# Editing a nanobody against a Flavobacteriales lipoprotein-sorting protein

Target, an outer membrane lipoprotein-sorting protein from Flavobacteriales: MRTILFLLILSSANFFAQNLLNPKNSGINPKLIKNETSEAVWYAEKADTKIEIGTIITEIKKLNQSDLLIRTTVKMKQAPDAKWTDSTLVKISDFEPIYHSSYNVNRDMVLRSGKDKVTGYYLDKKSQKKEIIEIPATNYFDSSSYAMLIRYLPLKENYTAEISIFDYNPKSEKKGIMKAYILDTQKAEYNGKPVWMVKTNDDISNRSATTTYYIDTITRKIEKQDMDMAGRRMSLETIR

Starting binder, a 112-residue nanobody (VHH): EVQLVESGGGLVQAGGSLRLSCVASGITISNDYLAWYRQPPGNERDWVATIFEDLDLYADSVKGRFTVSRDNAKNTLYLQMNSLEPEDTATYYCWDVMDIIWGQGTLVTVSS

A model of the two together, with the target as the first chain:
């Protein structure tokens, strides 16, 4: 399973969440959250060459007064009919995770966030093997909500943070609570718009992959993501 | 420097099987977006299969007959080709999308 907005290679987690941003202390501003649907083009990049991999549709929807749905649908350029949908449900007030599903042609994953543990399953469709998930966890954000979470943080010049996240990958030795890092936040311009440039890495990649988010300072929409994985680059460019 | 080297091509009779290998050097390919393409004689390169993370995708013409996989310990991408048809005759190339680099190709000839 992979959240496209948070390109990941997984590692293990340690329980140090008490000194980290988590739903109880993140300081998000729920008034910034609006219903929206956006589309981005996903590129691989080298020097001045871009190769289109596919498109990504992201829907953010308040289901009611308390619950926010973040749904991402990926259409691969070579196989646009192949299913790849990620759905994450969080609390509007603080981004506390509720539910996460990730479906593609090869596997299904469901995570349910409980009081003191995450439960669910991972189904490998090729082998038909189903792994039951039950991992102790408290005070975290779901890793798939991370890009949206950043939009609603109290961003300012030089804003940094350590953020408690939960991630599950059956192929990783580490599963559960780990950290994401906002390394630097600077004001900049992108396509004539003032943006926050928010530079991040995380424990999922052992801090080897860097993502820079370009976030409109007023609407808080993500205009661009640049991902650098040891000199290999991908980008998401929002087109509407 | 990143380099991809294909091998395993050859002559095979229709209905036969063949496994192609693409060995990578200069990078670790464990999570790369990797693809197989083929170029039939006198034609353009056609997409065959892609592997990315836990996802593998196939062109309709090969679905059910070909399987793409990777071995992280050997830093190698594979294409298992079963139930080969004369229309599968082509030079097969591996493609690393993230590094934007092609291999040199390996020729597969399927005789009737």

The site spans strands and loops of the target. The binder's CDR2 meets a nonpolar patch at target Trp42, Met76 and Trp84, along with the polar Asn104, Asn106, Arg107 and Lys126. CDR3 lies against target Lys46, Ile51 and Met234, and both CDR1 and CDR3 reach target Arg232.

Nothing here is measured: all structures and outcomes are computed predictions. Numbering is sequential along each chain and follows no antibody scheme. Each round edits the template, meaning the best binder so far, and is compared with it.

## Round 1: Asp56→Glu and Ile100→Tyr

With Asp56→Glu and Ile100→Tyr, predicted affinity for the target decreases. In the template, Asp56 of CDR2 hydrogen-bonds to target Asn106 and forms a salt bridge with Lys126, while Ile100 of CDR3 rests against target Glu45, Lys46, Thr49 and Ile51. Both replacements are larger and may fit less easily, but the edited binder cannot be placed reliably, so the cause stays open. Neither edit is kept.

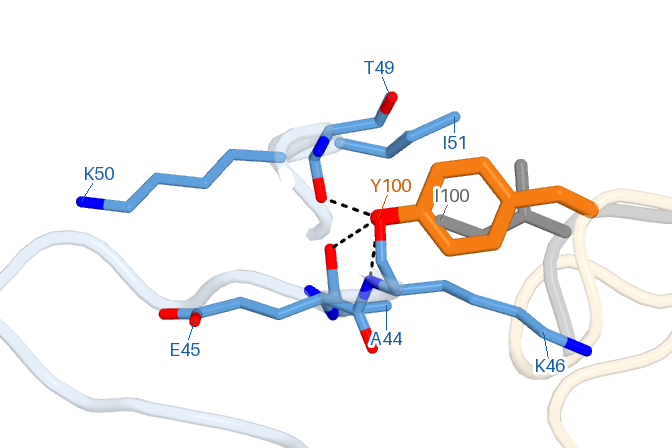
Ile100→Tyr, with the old side chain in gray, the new one in orange, and target residues including Lys46, Thr49 and Ile51 in blue. In every panel, a dashed line is a polar contact in that particular model; the text goes by what most predictions agree on, which may be fewer bonds.

## Round 2: Glu53→Ile and Val97→Ile

The computed binding call for Glu53→Ile with Val97→Ile is a gain. In CDR3, Val97 touches target Ile51 and Ile53; the longer isoleucine touches target Ala44 and Ile51, and may fill this nonpolar strand surface better. Binder position 53 has no stable contact before or after, and binder Thr28 loses its backbone hydrogen bond to target Arg232. Neither edit can be credited alone, and both enter the template.

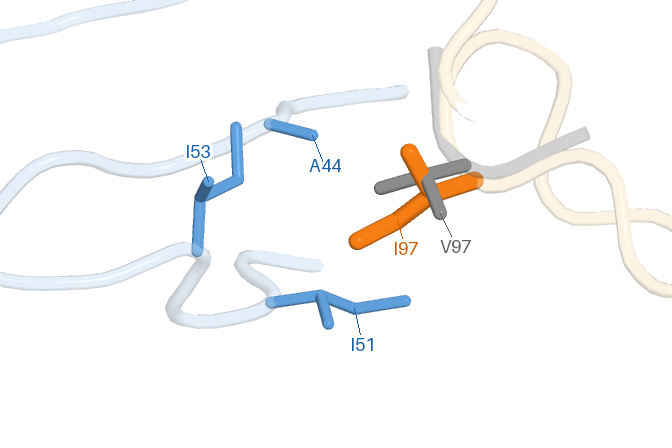
Val97→Ile beside target Ala44, Ile51 and Ile53.

## Round 3: Met98→Phe

Should Met98→Phe be made, recognition of the target is expected to improve greatly. The CDR3 methionine lies against target Met229, Arg232 and Met234. Phenylalanine keeps the latter two and reaches target Ala44. A flat, rigid ring plausibly suits the long arginine and methionine side chains while giving up less flexibility on binding. Elsewhere, binder Asp99 gains a salt bridge to target Lys46, and binder Tyr33 eases away from target Met76. The edit is carried forward.

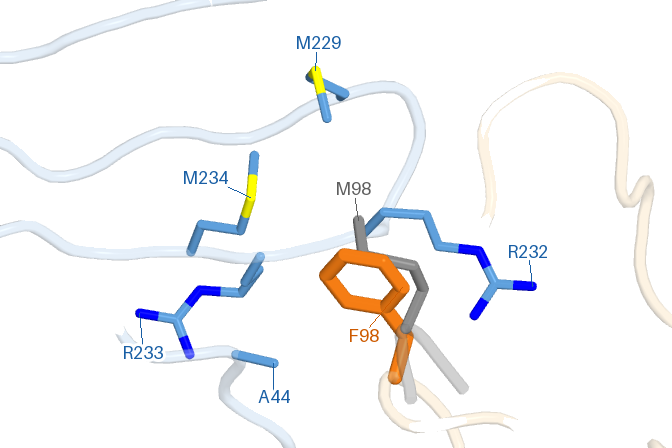
Met98→Phe among target Ala44, Met229, Arg232 and Met234.

## Round 4: Asn31→Val and Asp96→Leu

Consider Asn31→Val with Asp96→Leu, which sharply worsens modelled binding. The template's Asp96, in CDR3, forms a salt bridge with target Arg232, whereas leucine finds no lasting partner. Position 31 in CDR1 holds no contact in either form. Losing the charge pair is the likelier cause, though the edits are not separated. The template stands.

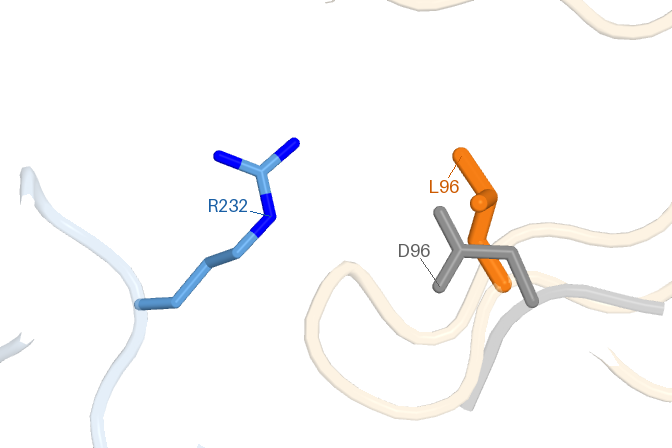
Asp96→Leu and target Arg232.

## Round 5: Asn31→His and Asp32→Phe

Asn31→His and Asp32→Phe, both within CDR1, are predicted to disfavor binding. The binder's Asp32 salt bridge to target Arg232 gives way to contact through the phenylalanine ring, and His31 only grazes that arginine. Binder Asp56 gains contact with target Asn106, but binder Asp99 loses its backbone hydrogen bond to target Lys46. At this position a ring seems a poor substitute for a negative charge. Both edits are dropped.

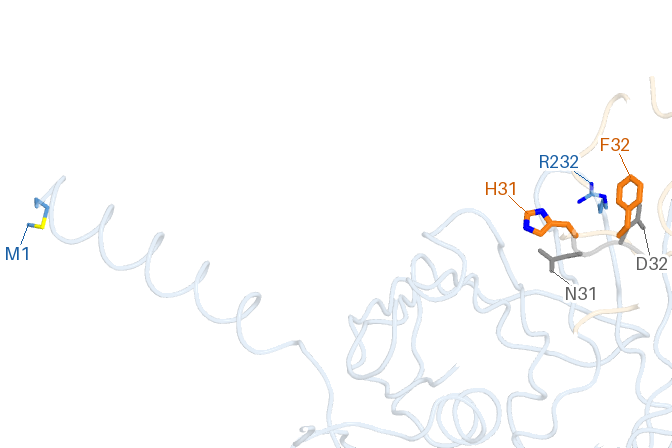
Asp32→Phe and Asn31→His with target Met1 and Arg232.

## Round 6: Phe52→Gln

For Phe52→Gln against this target, the prediction is strongly unfavorable. Phe52 of CDR2 sits against target Trp42 and Met76, while glutamine merely brushes target Trp42 and Trp84. Binder Asp54 also loses its hydrogen bond to target Asn104. This single edit suggests that the patch needs a broad nonpolar face, which may also steady the neighboring loop residues. The template keeps Phe52.

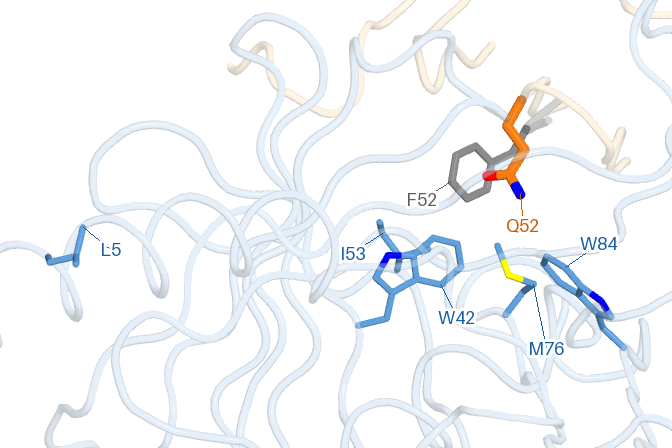
Phe52→Gln near target Trp42, Met76 and Trp84.

## Round 7: Phe52→Met and Phe98→Asp

After Phe52→Met and Phe98→Asp, computed affinity falls far below the template's. Binder Phe52 covers target Trp42 and Met76, and binder Phe98 covers target Ala44, Arg232 and Met234. The variant has no dependable placement, so its contacts cannot be read. Removing both rings and bringing a charge to a partly nonpolar surface may be responsible. The pair is discarded.

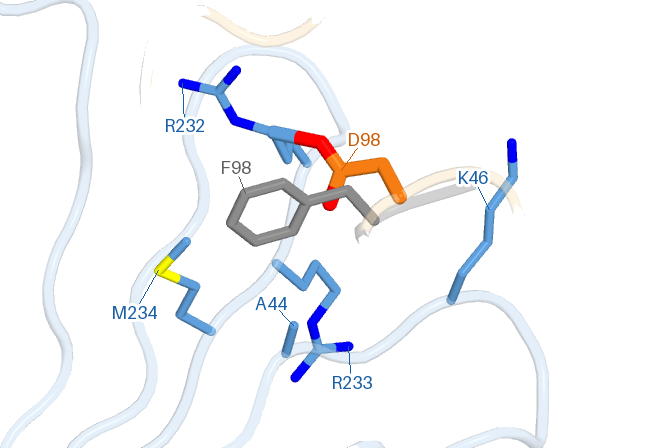
Phe98→Asp with target Ala44, Lys46, Arg232 and Met234.

## Round 8: Asp56→Thr

The predicted binding call for Asp56→Thr is essentially no change. The salt bridge to target Lys126 goes, but threonine hydrogen-bonds to target Asn106, including through the backbone. Binder Asp54 loses its own backbone bond to that asparagine, and binder Asp32 settles against target Arg232. The polar contacts appear to trade evenly, suggesting that this salt bridge is replaceable. The template retains Asp56.

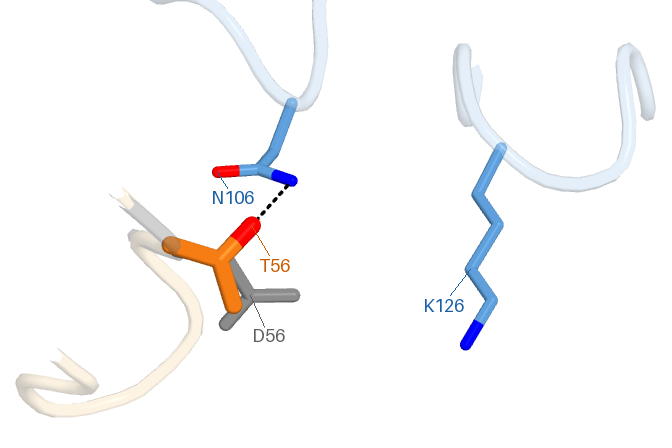
Asp56→Thr beside target Asn106 and Lys126.

## Round 9: Leu55→Asn and Trp95→Val

Should Leu55→Asn and Trp95→Val be made, recognition is predicted to deteriorate severely. Leu55 of CDR2 nestles against target Trp84 and Asn104, and Trp95 of CDR3 leans on target Ile51. One edit adds polarity and the other removes bulk, so both loops may lose nonpolar contact, although the variant's pose is too uncertain to show it. Neither edit goes forward.

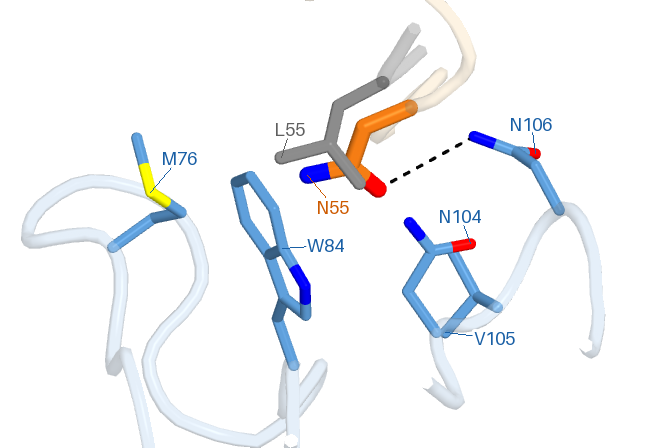
Leu55→Asn with target Met76, Trp84 and Asn104.

## Round 10: Leu55→Pro

Consider Leu55→Pro, which makes expected binding much worse. No trustworthy pose emerges to compare with leucine's hold on target Trp84 and Asn104. Proline is largely nonpolar, but it is shorter, lacks a backbone NH and restricts the loop's shape. Position 55 of the binder probably needs reach and a suitable backbone as well as hydrophobicity. Leu55 stays.

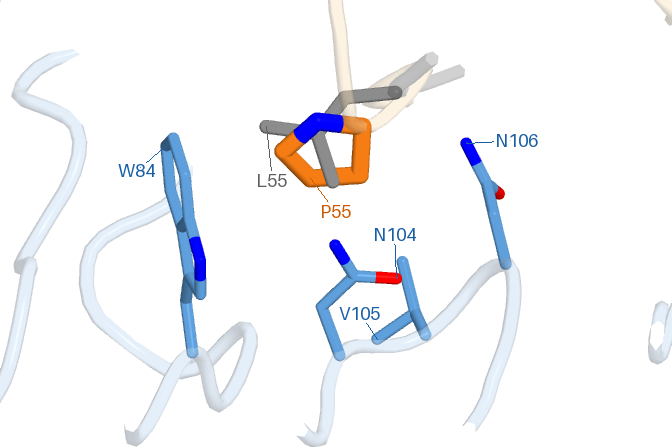
Leu55→Pro with target Trp84, Asn104, Val105 and Asn106.

## Round 11: Phe52→Met and Asp54→Leu

Phe52→Met and Asp54→Leu within CDR2 strongly disfavor modelled binding. Methionine preserves the contacts with target Trp42 and Met76. Binder Asp54 has hydrogen bonds to target Asn104 and Asn106 and a salt bridge to Arg107, whereas leucine manages only a backbone bond to target Asn104. In CDR3, Asp99 and Ile100 lose contacts with target Lys46, and Asp99 loses its salt bridge to target Arg232. The broken polar network is a likely cause, though the missing ring may contribute. The template is unchanged.

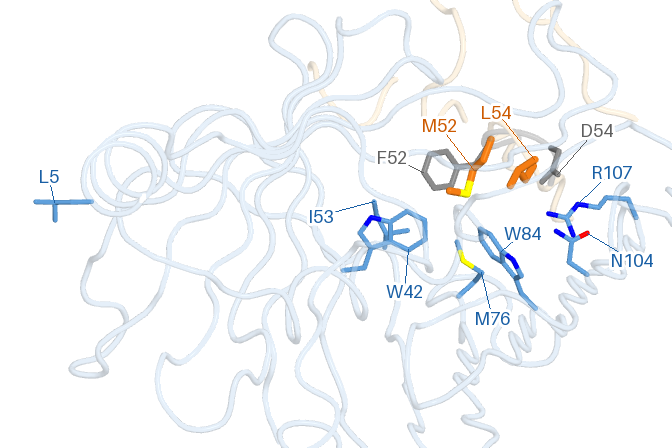
Asp54→Leu and Phe52→Met among target Trp42, Met76, Asn104 and Arg107.

## Round 12: Ile97→Leu

For Ile97→Leu, the prediction is no appreciable effect on binding. Leucine keeps the contacts with target Ala44 and Ile51 and adds target Ile53. This nonpolar surface seems to accept either isomer, and the extra contact brings no evident benefit. Ile97 remains in the template.

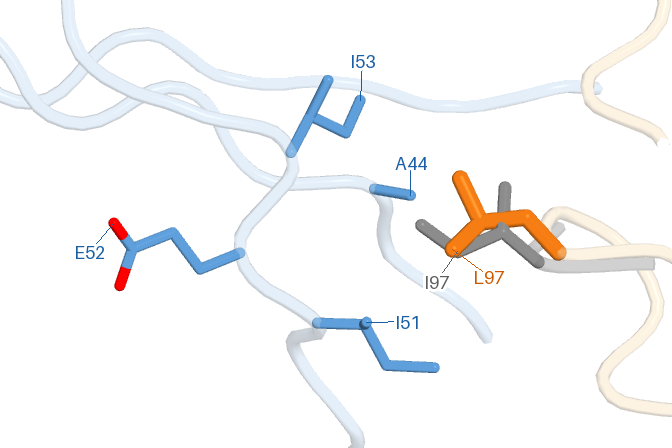
Ile97→Leu beside target Ala44, Ile51 and Ile53.

## Round 13: Ile100→Pro

Following Ile100→Pro, predicted affinity stays near the template's. Isoleucine spans target Lys46, Thr49 and Ile51, and proline reaches only the last. Binder Asp99 loses its backbone bond to target Lys46 and its salt bridge to Arg232, while binder Tyr33 regains target Met76. The contacts do not explain why these losses cost so little. The edit is not adopted.

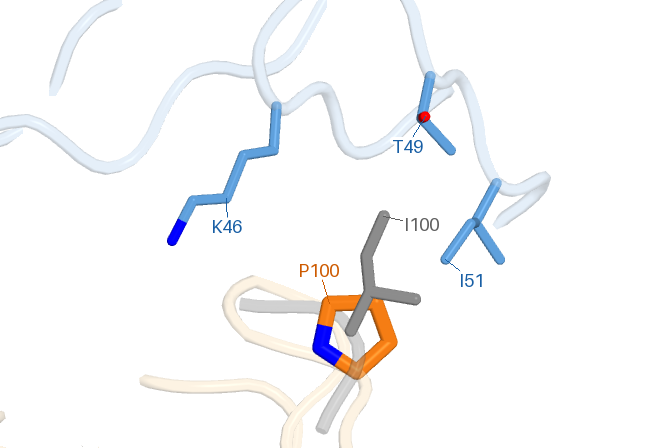
Ile100→Pro with target Lys46, Thr49 and Ile51.

## Round 14: Tyr33→Leu and Asp96→Phe

The computed binding call for Tyr33→Leu with Asp96→Phe is a loss. Tyr33 of CDR1 skims target Ile53, Met76 and Gln78, and leucine sits more firmly on that methionine. Binder Phe96, however, gives up the salt bridge to target Arg232 without a stable replacement. Binder Phe52 shifts from target Trp42 to Trp84, and binder Ile97 from target Ala44 and Ile51 to Ile53. As in round 4, the result fits a need for the Asp96 charge without isolating it. Both edits are set aside.

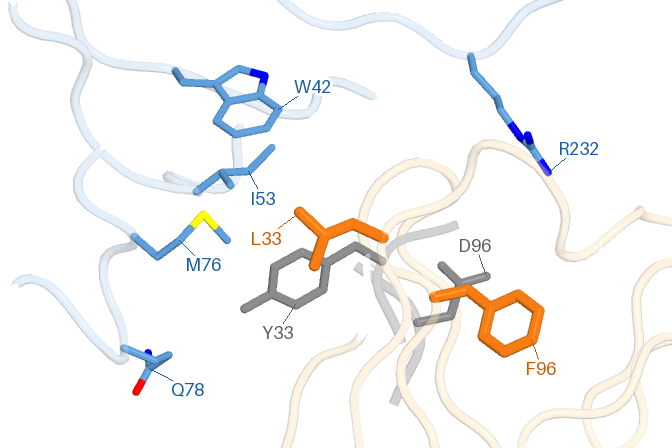
Tyr33→Leu and Asp96→Phe with target Ile53, Met76, Gln78 and Arg232.

## Round 15: Asp54→Leu and Asp56→Arg

Should Asp54→Leu and Asp56→Arg be made, recognition is expected to deteriorate greatly. Binder position 54 exchanges its bonds to target Asn104, Asn106 and Arg107 for contact with target Lys171. Binder Arg56 makes a backbone hydrogen bond to target Asn106 but puts a positive charge beside target Lys126, formerly a salt-bridge partner. Binder Ile100 also leaves target Lys46. Removing both acids probably mismatches CDR2 with this basic patch. The template stands.

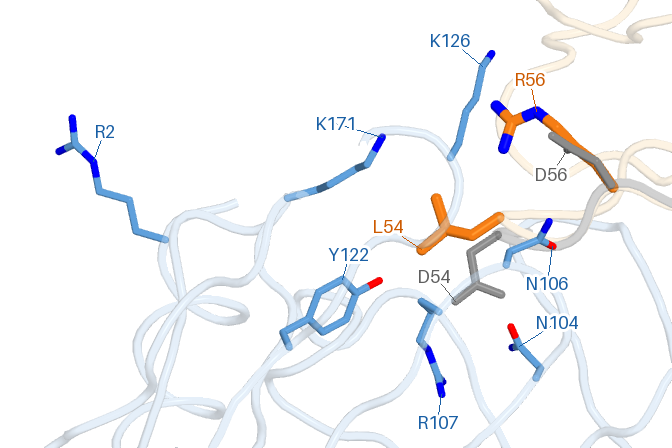
Asp54→Leu and Asp56→Arg among target Asn104, Asn106, Arg107, Lys126 and Lys171.

## Round 16: Thr28→Ser and Asn31→Asp

Consider Thr28→Ser with Asn31→Asp, which improves predicted binding. In CDR1, Thr28 only grazes target Arg232, whereas Ser28 forms a backbone hydrogen bond to it. Binder Ser30 gains a similar bond, Asp32 lies against the arginine, and Asp31 touches it lightly where asparagine has no stable contact. Binder Asp99 loses its salt bridge to the same residue. A smaller side chain and added negative charge may together draw CDR1 around the arginine. Both edits are kept.

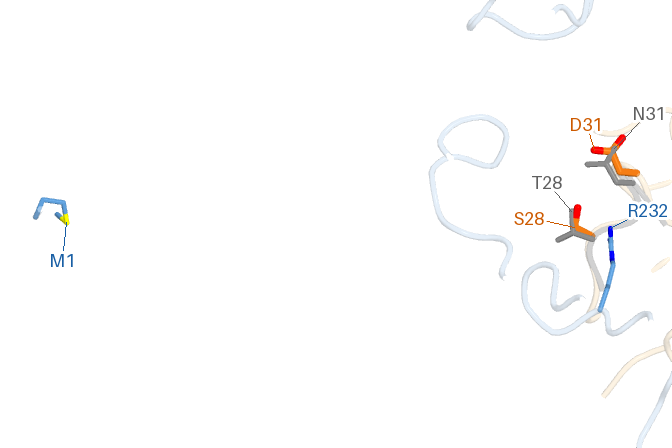
Thr28→Ser and Asn31→Asp with target Met1 and Arg232.

## The design with Thr28→Ser, Asn31→Asp, Glu53→Ile, Val97→Ile and Met98→Phe

The best design overall is the one from round 16: EVQLVESGGGLVQAGGSLRLSCVASGISISDDYLAWYRQPPGNERDWVATIFIDLDLYADSVKGRFTVSRDNAKNTLYLQMNSLEPEDTATYYCWDIFDIIWGQGTLVTVSS

Its interface is modelled with confidence, and its predicted binding is far better than the starting nanobody's. Met98→Phe supplies the largest step.

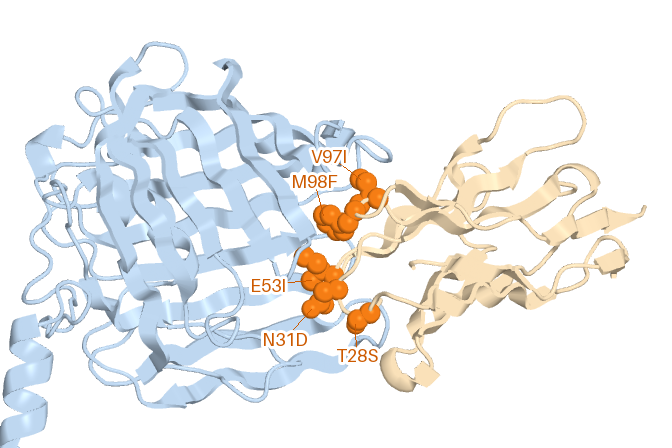
The final complex, with the target in pale blue, the binder in pale orange and the side chains that differ from the start as orange spheres.

## What this target wants from a binder

The predictions favor aromatic rings at binder positions 52 and 98, the first against target Trp42 and the second against target Ala44, Arg232 and Met234. They also favor leucine at binder position 55, beside target Trp84. Single edits support all three. At binder position 97, isoleucine and leucine serve about equally. The binder's Trp47, Leu57 and Trp95 add nonpolar contact but are never edited alone.

Around this core, the predictions favor acids facing the target's arginines: binder Asp54 toward Arg107, and binder Asp32 and Asp96 near Arg232, with the small Ser28 and acidic Asp31 alongside. This evidence comes from paired edits, so each residue's share is uncertain. Binder positions 56 and 100 have some latitude, accepting threonine and proline respectively, though glutamate and tyrosine together fare worse.

The changes the predictions disfavor are removing the ring at binder position 52, placing proline at 55, and replacing the acids at 32, 54 or 96 with hydrophobic side chains. A positive charge beside target Lys126 also looks best avoided.